Q: What surface of the FixH family protein from Paenibacillus does this antibody cover? The sequence given may be just one domain of the protein.
Target: MIQVDLVLPTGPVETLQSVPFEARVTQGEEPVADAQEVSFEFRLVGQDEHDLIDANHVENGSYRIDKTFEAEGTYEVTAHVTARGMHVMPKKEIVVGNPGKK
Starting antibody, heavy then light chain: VH: QVQLVQSGAEVKKPGSSVKVSCKASGGNFEYDIFGWVRQAPGQGLEWVGSVLPILGSTNYARKFQGRVTITADKSSNIAYMELTSLRFEDTAVYYCARAIQEELSDTEWADLGALDVWGQGTTVTVSS VL: QSALTQPPSASGSPGQSVTISCTGTYNDGGDLLFVSWYQQHAGKVPKLMIFEDSKRPSGVPDRFSGSKSGNTASLTVSGLQAEDEADYYCSSFDLSERGNVFGGGTKLTVL

Folding the sequences together gives this model.
């Protein structure tokens, strides 16, 4: 079984800024540098549309992208990792801007 | 529950193409992996390929690479398999099937390729 | 032929146990990955019996068991019943093909 650690940016996330996202892919203690596909899905909660960004391997099983958000809100972020006969998809939430203070 | 309903039988000439549809009801179509498996008369099961609708990414068996196109229409919940340059040996029943999805945690899922829900099959006959 | 080798037939009497093998010839004899077993009665669609080497889907009786050691997987049917008469196929992920493959199938006869 591969393991996928979906790493969110630290601190506040604002619109119109480039923000990094990372997936760290391992099998046991081994980094998985040869994933067939790594893609990040961003979906604004309450919307049906999503944004998909393909990631490249950087180093040591780490796959990274930069995302610029154009709208404030809570997003579901899913990493889609296909490797070694598996498709694994961890999901987390991230808040962009200050949507609850309006 | 998930159900898969396929298009009807086809009779085709050698050199032509066929496009088989697979309508899914229930489940979460965008995140399910759909596989295609065929079975020639009196023969065993043969993997053709798969699609993950949310990404549109596919995986084709080497034997079919260049002749098969597998797609998904998320708005209608229909997966398709198109096979071109048909030969007599392409005569078979073509199945669509959904891969089982394992919950690893409240927020993480995995798919390992096992096919737990099957369509009824579509007979494709290649005859001159 | 198929990269997964199964015996073409197997048989047993009611109440006995029968084991069907599935041996990989790809990956230079390396381990099989994510072995699944399918049952197919004549004229019917396949049914998943075992996945992830040894797990049973809901509704599959526990007299069906799967195991794997290296490049060989086994399906064991204990307490054999007439309804177990069917074709059985193994499936595994082939790293070199980066895709799934099926075995050639085994016809199980209940005597």
């Amino acid at each position: 079984m591969i393991q996928v650690d979906l790493v969110l940016p630290t601190g506040p996330v604002e619109t119109l800024q480039s923000v990094p996202f990372e997936a760290r892919v391992t099998q046991g203690e081994e980094p998985v540098a040869d994933a067939q596909e790594v893609s990040f899905e961003f979906r604004l909660v309450g919307q049906d549309e999503h944004d998909l960004i393909d990631a490249n391997h950087v180093e040591n099983g780490s796959y990274r992208i930069d995302k610029t958000f154009e709208a404030e809100g809570t997003y579901e972020v899913t990493a889609h990792v296909t490797a070694r006969g598996m498709h694994v998809m961890p999901k987390k939430e991230i808040v962009v801007g200050n949507p609850g203070k309006k | 529950q998930v159900q898969l309903v396929q298009s009807g039988a086809e009779v085709k000439k050698p050199g032509s193409s066929v496009k088989v549809s697979c309508k899914a009801s229930g489940g979460n179509f965008e995140y399910d992996i759909f596989g295609w498996v065929r079975q020639a008369p009196g023969q065993g099961l043969e993997w053709v390929g798969s699609v993950l609708p949310i990404l549109g990414s596919t995986n084709y068996a080497r034997k079919f690479q260049g002749r098969v196109t597998i797609t998904a229409d998320k708005s209608s919940n229909i997966a398709y398999m198109e096979l071109t340059s048909l030969r007599f040996e392409d005569t078979a029943v073509y199945y669509c099937a959904r891969a089982i999805q394992e919950e690893l945690s409240d927020t993480e899922w995995a798919d390992l390729g096992a096919l737990d829900v099957w369509g009824q099959g579509t007979t494709v006959t290649v005859s001159s | 032929q198929s990269a997964l080798t199964q015996p073409p037939s197997a048989s047993g009497s009611p109440g006995q146990s029968v084991t069907i093998s599935c041996t990989g010839t790809y990956n230079d004899g390396g381990d099989l990955l994510f072995v699944s077993w399918y049952q197919q009665h004549a004229g019917k669609v396949p049914k998943l019996m075992i996945f992830e080497d040894s797990k049973r889907p809901s509704g599959v009786p526990d007299r069906f068991s799967g195991s794997k050691s290296g490049n060989t997987a086994s399906l064991t049917v204990s307490g054999l019943q007439a309804e177990d008469e069917a074709d059985y196929y193994c499936s595994s992920f082939d790293l070199s093909e980066r895709g799934n493959v099926f075995g050639g199938g085994t016809k199980l006869t209940v005597l």

A: It covers one face built mainly from strands, including target residues Glu37 to Arg43, Leu52, His80 and the stretch Met86 to Lys92, with loop residues Met1, His50, Arg84 and Gly85 at the margins. The face is mixed: greasy at Met86, Val88 and Met89, charged at Glu37, Glu41, Arg43 and Lys91. Heavy CDR-H1 and CDR-H2 sit over Glu37 to His80, heavy CDR-H3 runs along His87 to Lys91, and the light chain meets Arg84 to Met86. The binding labels here come from interface scores on predicted structures, so poses and outcomes alike are computed, not measured.

Q: Take the starting design as the reference. What do the substitutions heavy E30L, Y31N and D111E do together?

A: The mutant is a poorer predicted binder, and the reference stays. In the reference, heavy Glu30 in CDR-H1 forms a salt bridge with target Arg43, while neighbouring heavy Tyr31 hydrogen-bonds to Glu41 and Arg43 and packs against Glu41 and His80. Leu30 makes only slight contact with His50, and Asn31 only slight contact with His80 and Met89. In CDR-H3, Glu111 keeps the backbone hydrogen bond to His87. A likely reason is the loss of a negative charge facing Arg43, though the three changes are not separated.

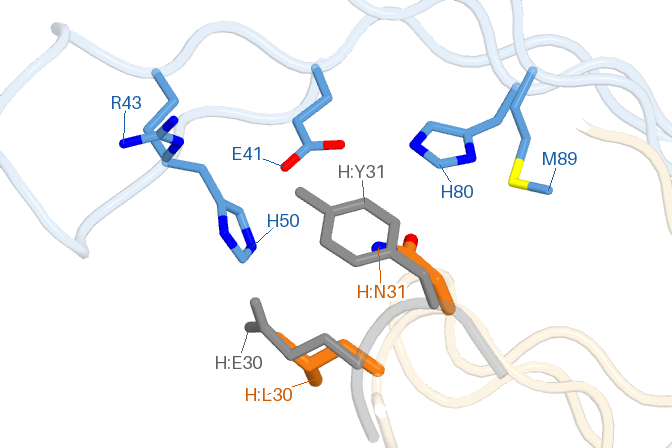
Heavy Y31N and E30L near target residues Glu41, Arg43, His50, His80 and Met89, with old side chains gray, new ones orange and the target blue. The close-ups each come from a single predicted structure, whose polar contacts are dashed; the text goes by what most predictions agree on, which may be fewer bonds.

Q: And heavy L52T with E108M?

A: Predicted affinity decreases, so the reference is unchanged. Heavy Leu52 in CDR-H2 packs on target His87; the smaller, more polar Thr52 hardly reaches it. In CDR-H3, Met108 still packs on Val88 and Pro90, as Glu108 does. Heavy Leu55 also loses its contacts with Ser39 and Leu52, and heavy Gln101 loses Met89. The weaker packing at heavy 52 may be what costs the mutant, but the pair was only tried together.

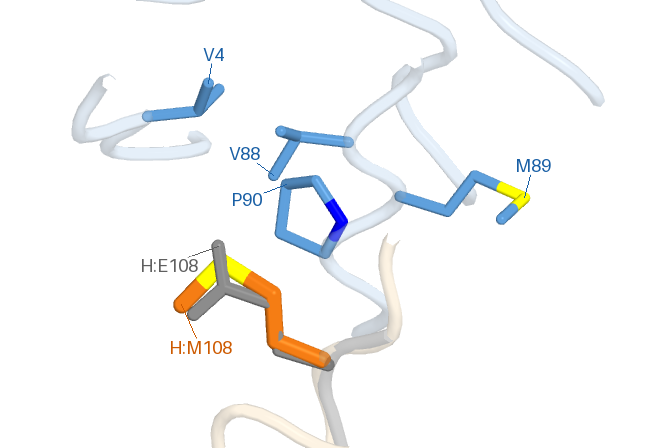
Heavy E108M near target residues Val4, Val88, Met89 and Pro90.

Q: What about heavy L55Y and L112R, combined with light F34L?

A: This mutant is far inferior by the computed score and is set aside. In the reference, heavy Leu55 in CDR-H2 packs on target Glu37, Ser39, Leu52 and His80; heavy Leu112 in CDR-H3 packs on Met1 and Met86; light Phe34 in CDR-L1 packs on Gly85 and Met86. The model finds no reliable placement for the mutant, so its new contacts cannot be read. One plausible factor is Arg112, which brings a charge to a spot where leucine met two greasy methionines.

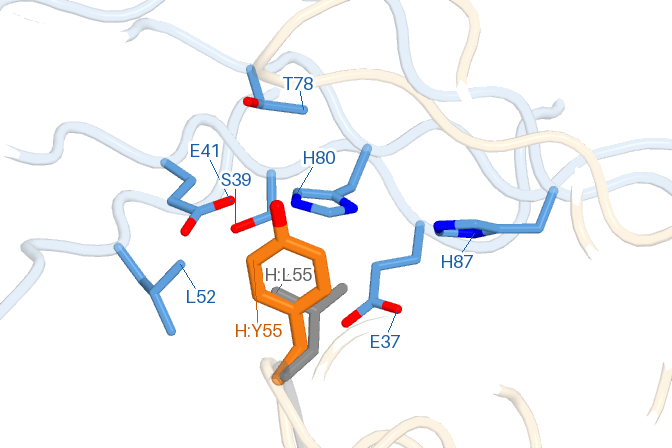
Heavy L55Y, laid onto the earlier design's pose, near target residues Glu37, Ser39, Glu41, Leu52, Thr78, His80 and His87.

Q: Next come heavy E30S and I54N.

A: Predicted affinity decreases sharply, and the reference holds. Heavy Glu30 gives up its salt bridge with target Arg43, since serine carries no charge. Heavy Ile54, in CDR-H2, packs on Glu41, His50 and His80 in the reference. No trustworthy pose emerges for Ser30 or Asn54. The missing charge at heavy 30 probably contributes, but the share owed to Asn54 is unknown.

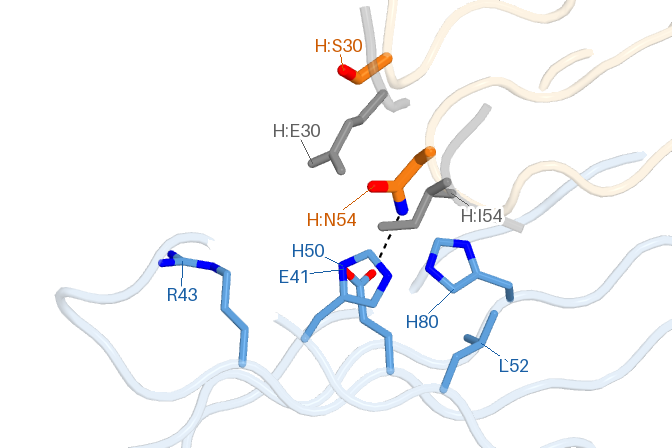
Heavy I54N and E30S near target residues Glu41, Arg43, His50, Leu52 and His80.

Q: Suppose heavy I54R, L55S and A110I go in together.

A: The result is a much poorer predicted binder, and the reference remains. Arg54 does find partners: a salt bridge with target Glu37, a hydrogen bond to His87, and packing on Leu52 and His80. Ser55 keeps only a hydrogen bond to Glu37, whereas Leu55 packed on four residues. Ile110, in CDR-H3, gains a backbone hydrogen bond with His87 and packs on Met89, where alanine made slight contact. Elsewhere, heavy Tyr31 loses its bond to Arg43 and heavy Thr107 its backbone bond with Lys91. Small, polar Ser55 is a likely weak point, since it cannot fill leucine's place.

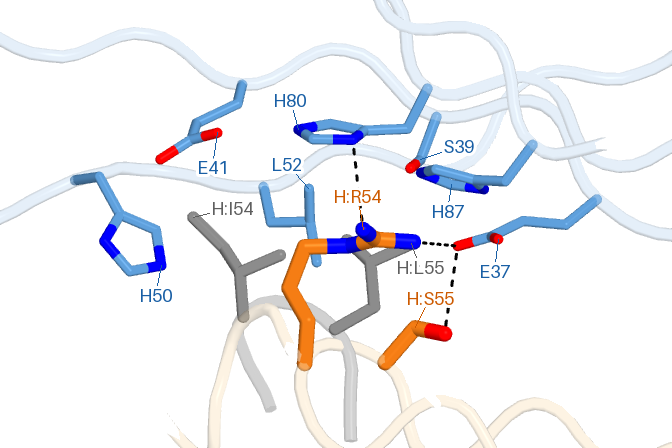
Heavy I54R and L55S near target residues Glu37, Ser39, Glu41, His50, Leu52, His80 and His87.

Q: How does heavy S57K fare alongside light F93E?

A: The pair is inferior by the computed score, so the reference stands. Heavy Ser57 in CDR-H2 hydrogen-bonds to target Glu37; Lys57 packs on Glu37 instead. Light Phe93 in CDR-L3 packs on Arg84 and Gly85; Glu93 keeps only Gly85. Both new charges face an opposite charge on the target, yet no salt bridge appears. Heavy Ile33 also loses His87. These contacts do not show which change matters more.

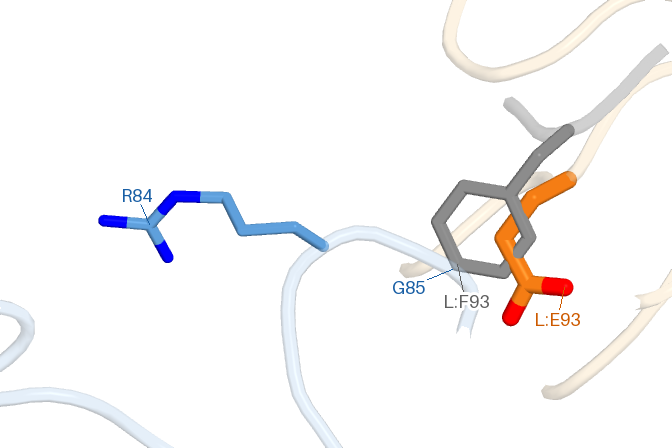
Light F93E near target residues Arg84 and Gly85.

Q: Now heavy L55N, T107V and D111E.

A: This is a far poorer predicted binder, and the reference is kept. In the reference, heavy Leu55 packs on target Glu37, Ser39, Leu52 and His80, while heavy Thr107 and Asp111 in CDR-H3 make backbone hydrogen bonds with Lys91 and His87. The mutant's pose is too uncertain to show what replaces them. Polar Asn55 in a greasy leucine's place is a reasonable suspect, not a proven one.

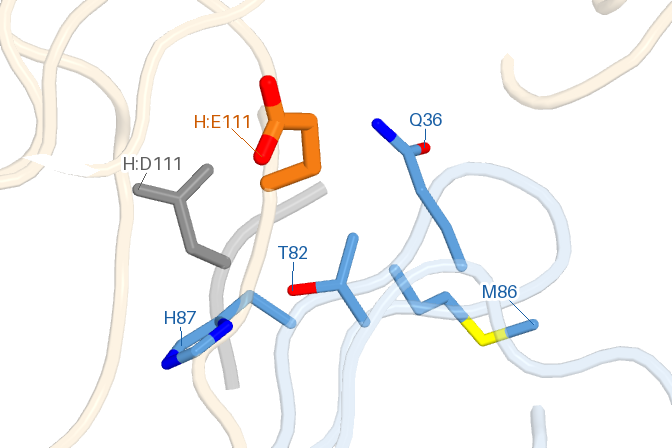
Heavy D111E, laid onto the earlier design's pose, near target residues Gln36, Thr82, Met86 and His87.

Q: Could heavy Y31N with L55R do something different?

A: Predicted affinity falls by a large margin, and the reference is retained. Asn31 makes a backbone hydrogen bond to target His87 and packs on Met89, but tyrosine's contacts with Glu41, Arg43 and His80 go. Arg55 gains a salt bridge with target Asp54 and still packs on Glu37 and Leu52, yet loses Ser39 and His80. Heavy Ile54 also loses Glu41 and His50. The new charge pairing apparently does not make up for the lost packing.

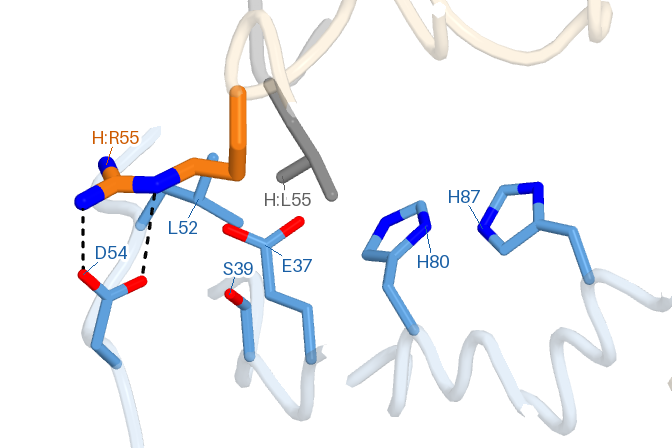
Heavy L55R near target residues Glu37, Ser39, Leu52, Asp54, His80 and His87.

Q: Then heavy I54Q and T107I.

A: The mutant is far inferior by the computed score; the reference does not move. Heavy Ile54 had packed on target Glu41, His50 and His80, and heavy Thr107 had held Lys91 through a backbone hydrogen bond. Neither new residue is placed with confidence, so the contacts cannot say which substitution does the harm.

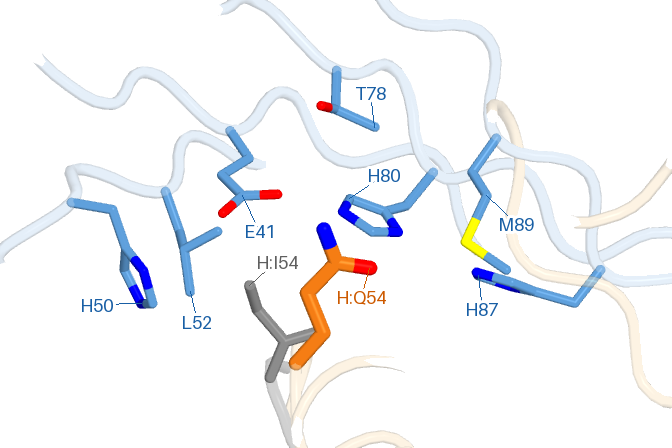
Heavy I54Q, laid onto the earlier design's pose, near target residues Glu41, His50, Leu52, Thr78, His80, His87 and Met89.

Q: Consider heavy S105G together with light F93N.

A: This mutant is a better predicted binder and becomes the new reference. Heavy 105, in CDR-H3, has no steady target contact before or after. Around it, though, the backbone bond with target Lys91 passes from heavy Thr107 to Asp106, Thr107 packs on Pro90, and heavy Glu108 gains a backbone bond with Met89. Light Asn93 keeps Gly85 but gives up Arg84. Glycine's lack of a side chain may let the loop resettle, though the two changes are not isolated.

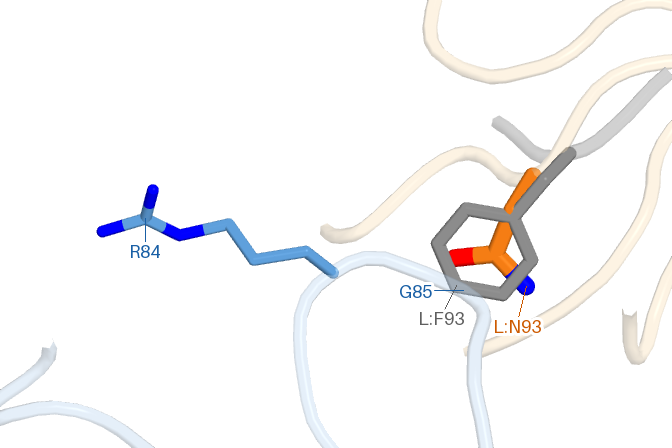
Light F93N near target residues Arg84 and Gly85.

Q: On this reference, what follows from heavy N59D, D106V and D111Q?

A: Predicted affinity drops heavily, and the S105G/F93N design remains the reference. There, heavy Asp106 makes the backbone hydrogen bond with target Lys91, while heavy Asn59 in CDR-H2 and Asp111 only graze Gln36 and Gly85. The mutant has no dependable pose. Val106 removes a negative charge close to Lys91, which may hurt, but the other two changes cannot be cleared.

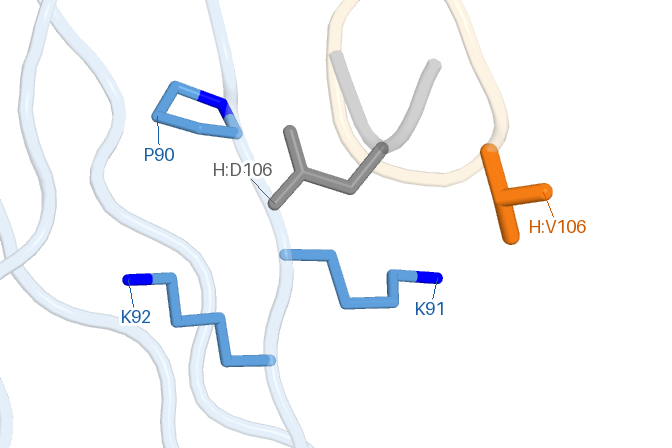
Heavy D106V near target residues Pro90, Lys91 and Lys92.

Q: Heavy Y31V and I54V?

A: A much poorer predicted binder results, and the reference is unchanged. Heavy Tyr31 hydrogen-bonds to target Glu41 and packs on Glu41 and His80; Val31 only brushes Met89. Heavy Ile54 packs on Glu41 and His80; Val54 touches that area lightly. Valine is smaller than either original and cannot hydrogen-bond through its side chain, which probably explains the thinner contact.

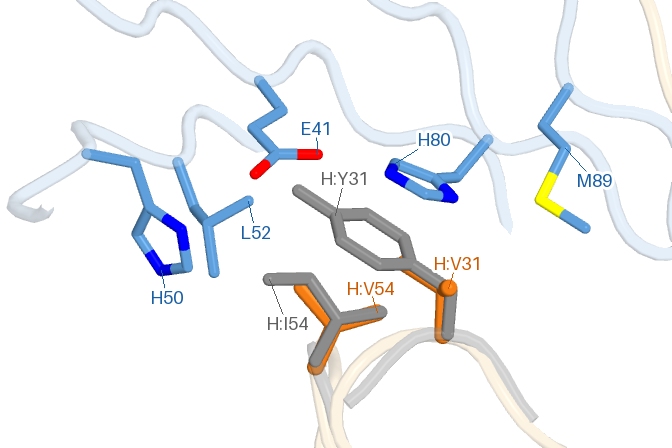
Heavy I54V and Y31V near target residues Glu41, His50, Leu52, His80 and Met89.

Q: What if heavy E108I and A110I are introduced in CDR-H3?

A: The mutant is superior by the computed score and is the new reference. Both positions keep their backbone hydrogen bonds, heavy 108 with target Met89 and heavy 110 with His87. Now Ile108 also packs on Met89, and Ile110 on His87 and Met89. Greasy side chains probably suit Met89 better than a charged glutamate and a tiny alanine, though the gain belongs to the pair.

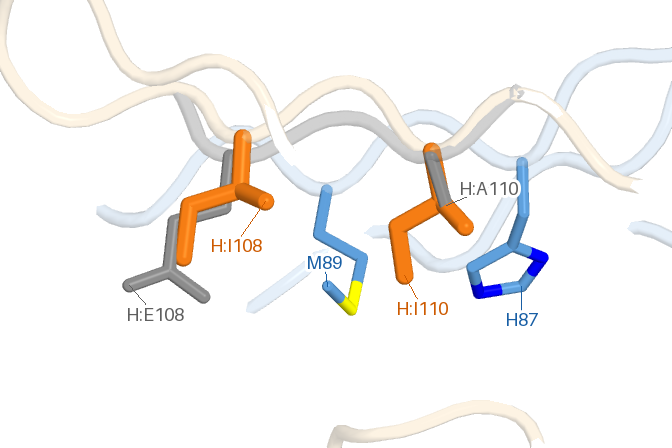
Heavy A110I and E108I near target residues His87 and Met89.

Q: Add heavy W109Y and D111N, plus light N93Y.

A: Predicted affinity increases, and this triple mutant becomes the reference. Heavy Trp109 had a side-chain hydrogen bond to the backbone of target Ile2 and packed on Met86 and Val88; Tyr109 loses that bond but packs on Met1, Met86 and Val88. Asn111 makes the same slight contacts as Asp111. Light Tyr93 still packs on Gly85, while light Phe34, Leu95 and Arg98 gain Gly85, Arg84 and Gln36. Broader light-chain contact may help, but no single change can claim the gain.

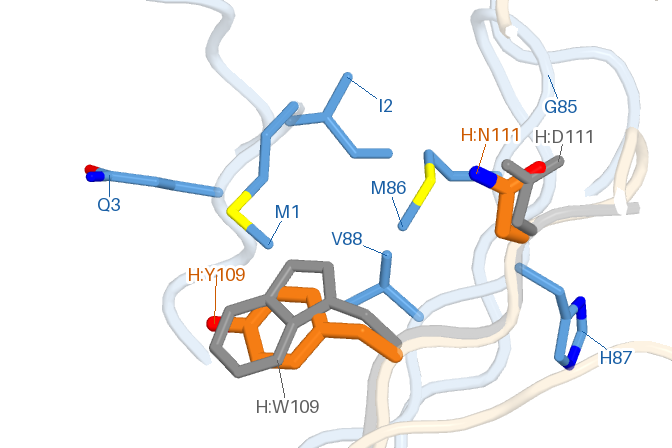
Heavy W109Y and D111N near target residues Met1, Ile2, Gln3, Gly85, Met86, His87 and Val88.

Q: And heavy L52I, I54S and I108M on top of that?

A: Predicted affinity is about level, so the mutant is not adopted. Ile52 still packs on target His87, and Met108 keeps both the backbone bond and the packing with Met89. Ser54 merely grazes His50, Leu52 and His80, and heavy Leu55 loses Glu37 and Ser39. Exchanging one greasy side chain for another at heavy 52 and 108 may limit the cost.

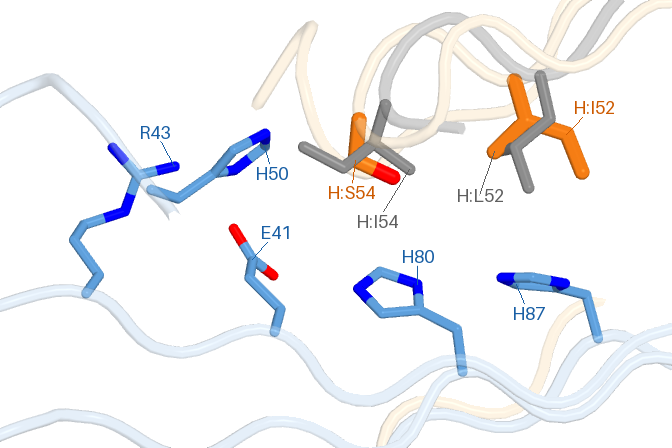
Heavy I54S and L52I near target residues Glu41, Arg43, His50, His80 and His87.

Q: Which design stands at the end, and what does this target want from a binder?

A: The best is the reference carrying heavy S105G, E108I, W109Y, A110I and D111N with light F93Y, a far better predicted binder than the start.
Final antibody, heavy then light chain: VH: QVQLVQSGAEVKKPGSSVKVSCKASGGNFEYDIFGWVRQAPGQGLEWVGSVLPILGSTNYARKFQGRVTITADKSSNIAYMELTSLRFEDTAVYYCARAIQEELGDTIYINLGALDVWGQGTTVTVSS VL: QSALTQPPSASGSPGQSVTISCTGTYNDGGDLLFVSWYQQHAGKVPKLMIFEDSKRPSGVPDRFSGSKSGNTASLTVSGLQAEDEADYYCSSYDLSERGNVFGGGTKLTVL

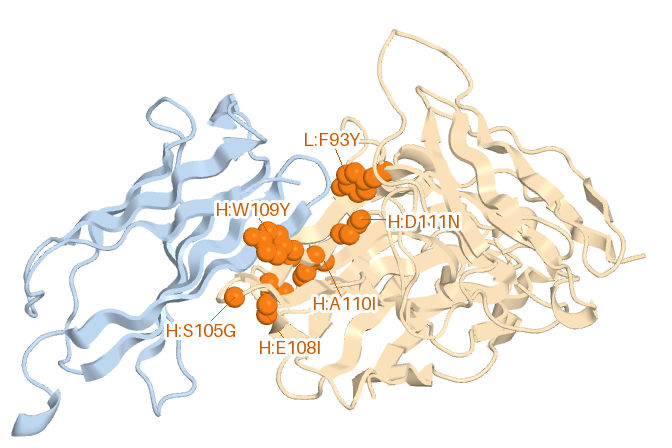
The whole final complex, target pale blue and antibody pale orange, with side chains that differ from the start shown as orange spheres.

The predictions favor a CDR-H3 that runs along target His87 to Lys91 with backbone hydrogen bonds from heavy 106, 108 and 110, and greasy side chains at 108 and 110 against Met89. They favor a negative charge at heavy 30 for Arg43 and a tyrosine at heavy 31 for Glu41, Arg43 and His80. Heavy 55 looks strictest: tyrosine, serine, asparagine and arginine all appear in far poorer mutants, always with other changes, so leucine is the safe choice. Heavy 52 seems to want a greasy residue, leucine or isoleucine, over threonine.

Heavy 54 is less clear. Isoleucine packs well, and asparagine, arginine, glutamine and valine all sit in far poorer mutants, yet serine appears in one that holds level. At light 93, phenylalanine, asparagine and tyrosine all occur in reference designs, while glutamate appears only in a poorer one. What to avoid, on these predictions, is trading the greasy contacts of CDR-H2 for new charges, even ones that find a salt bridge, and losing the charge at heavy 30.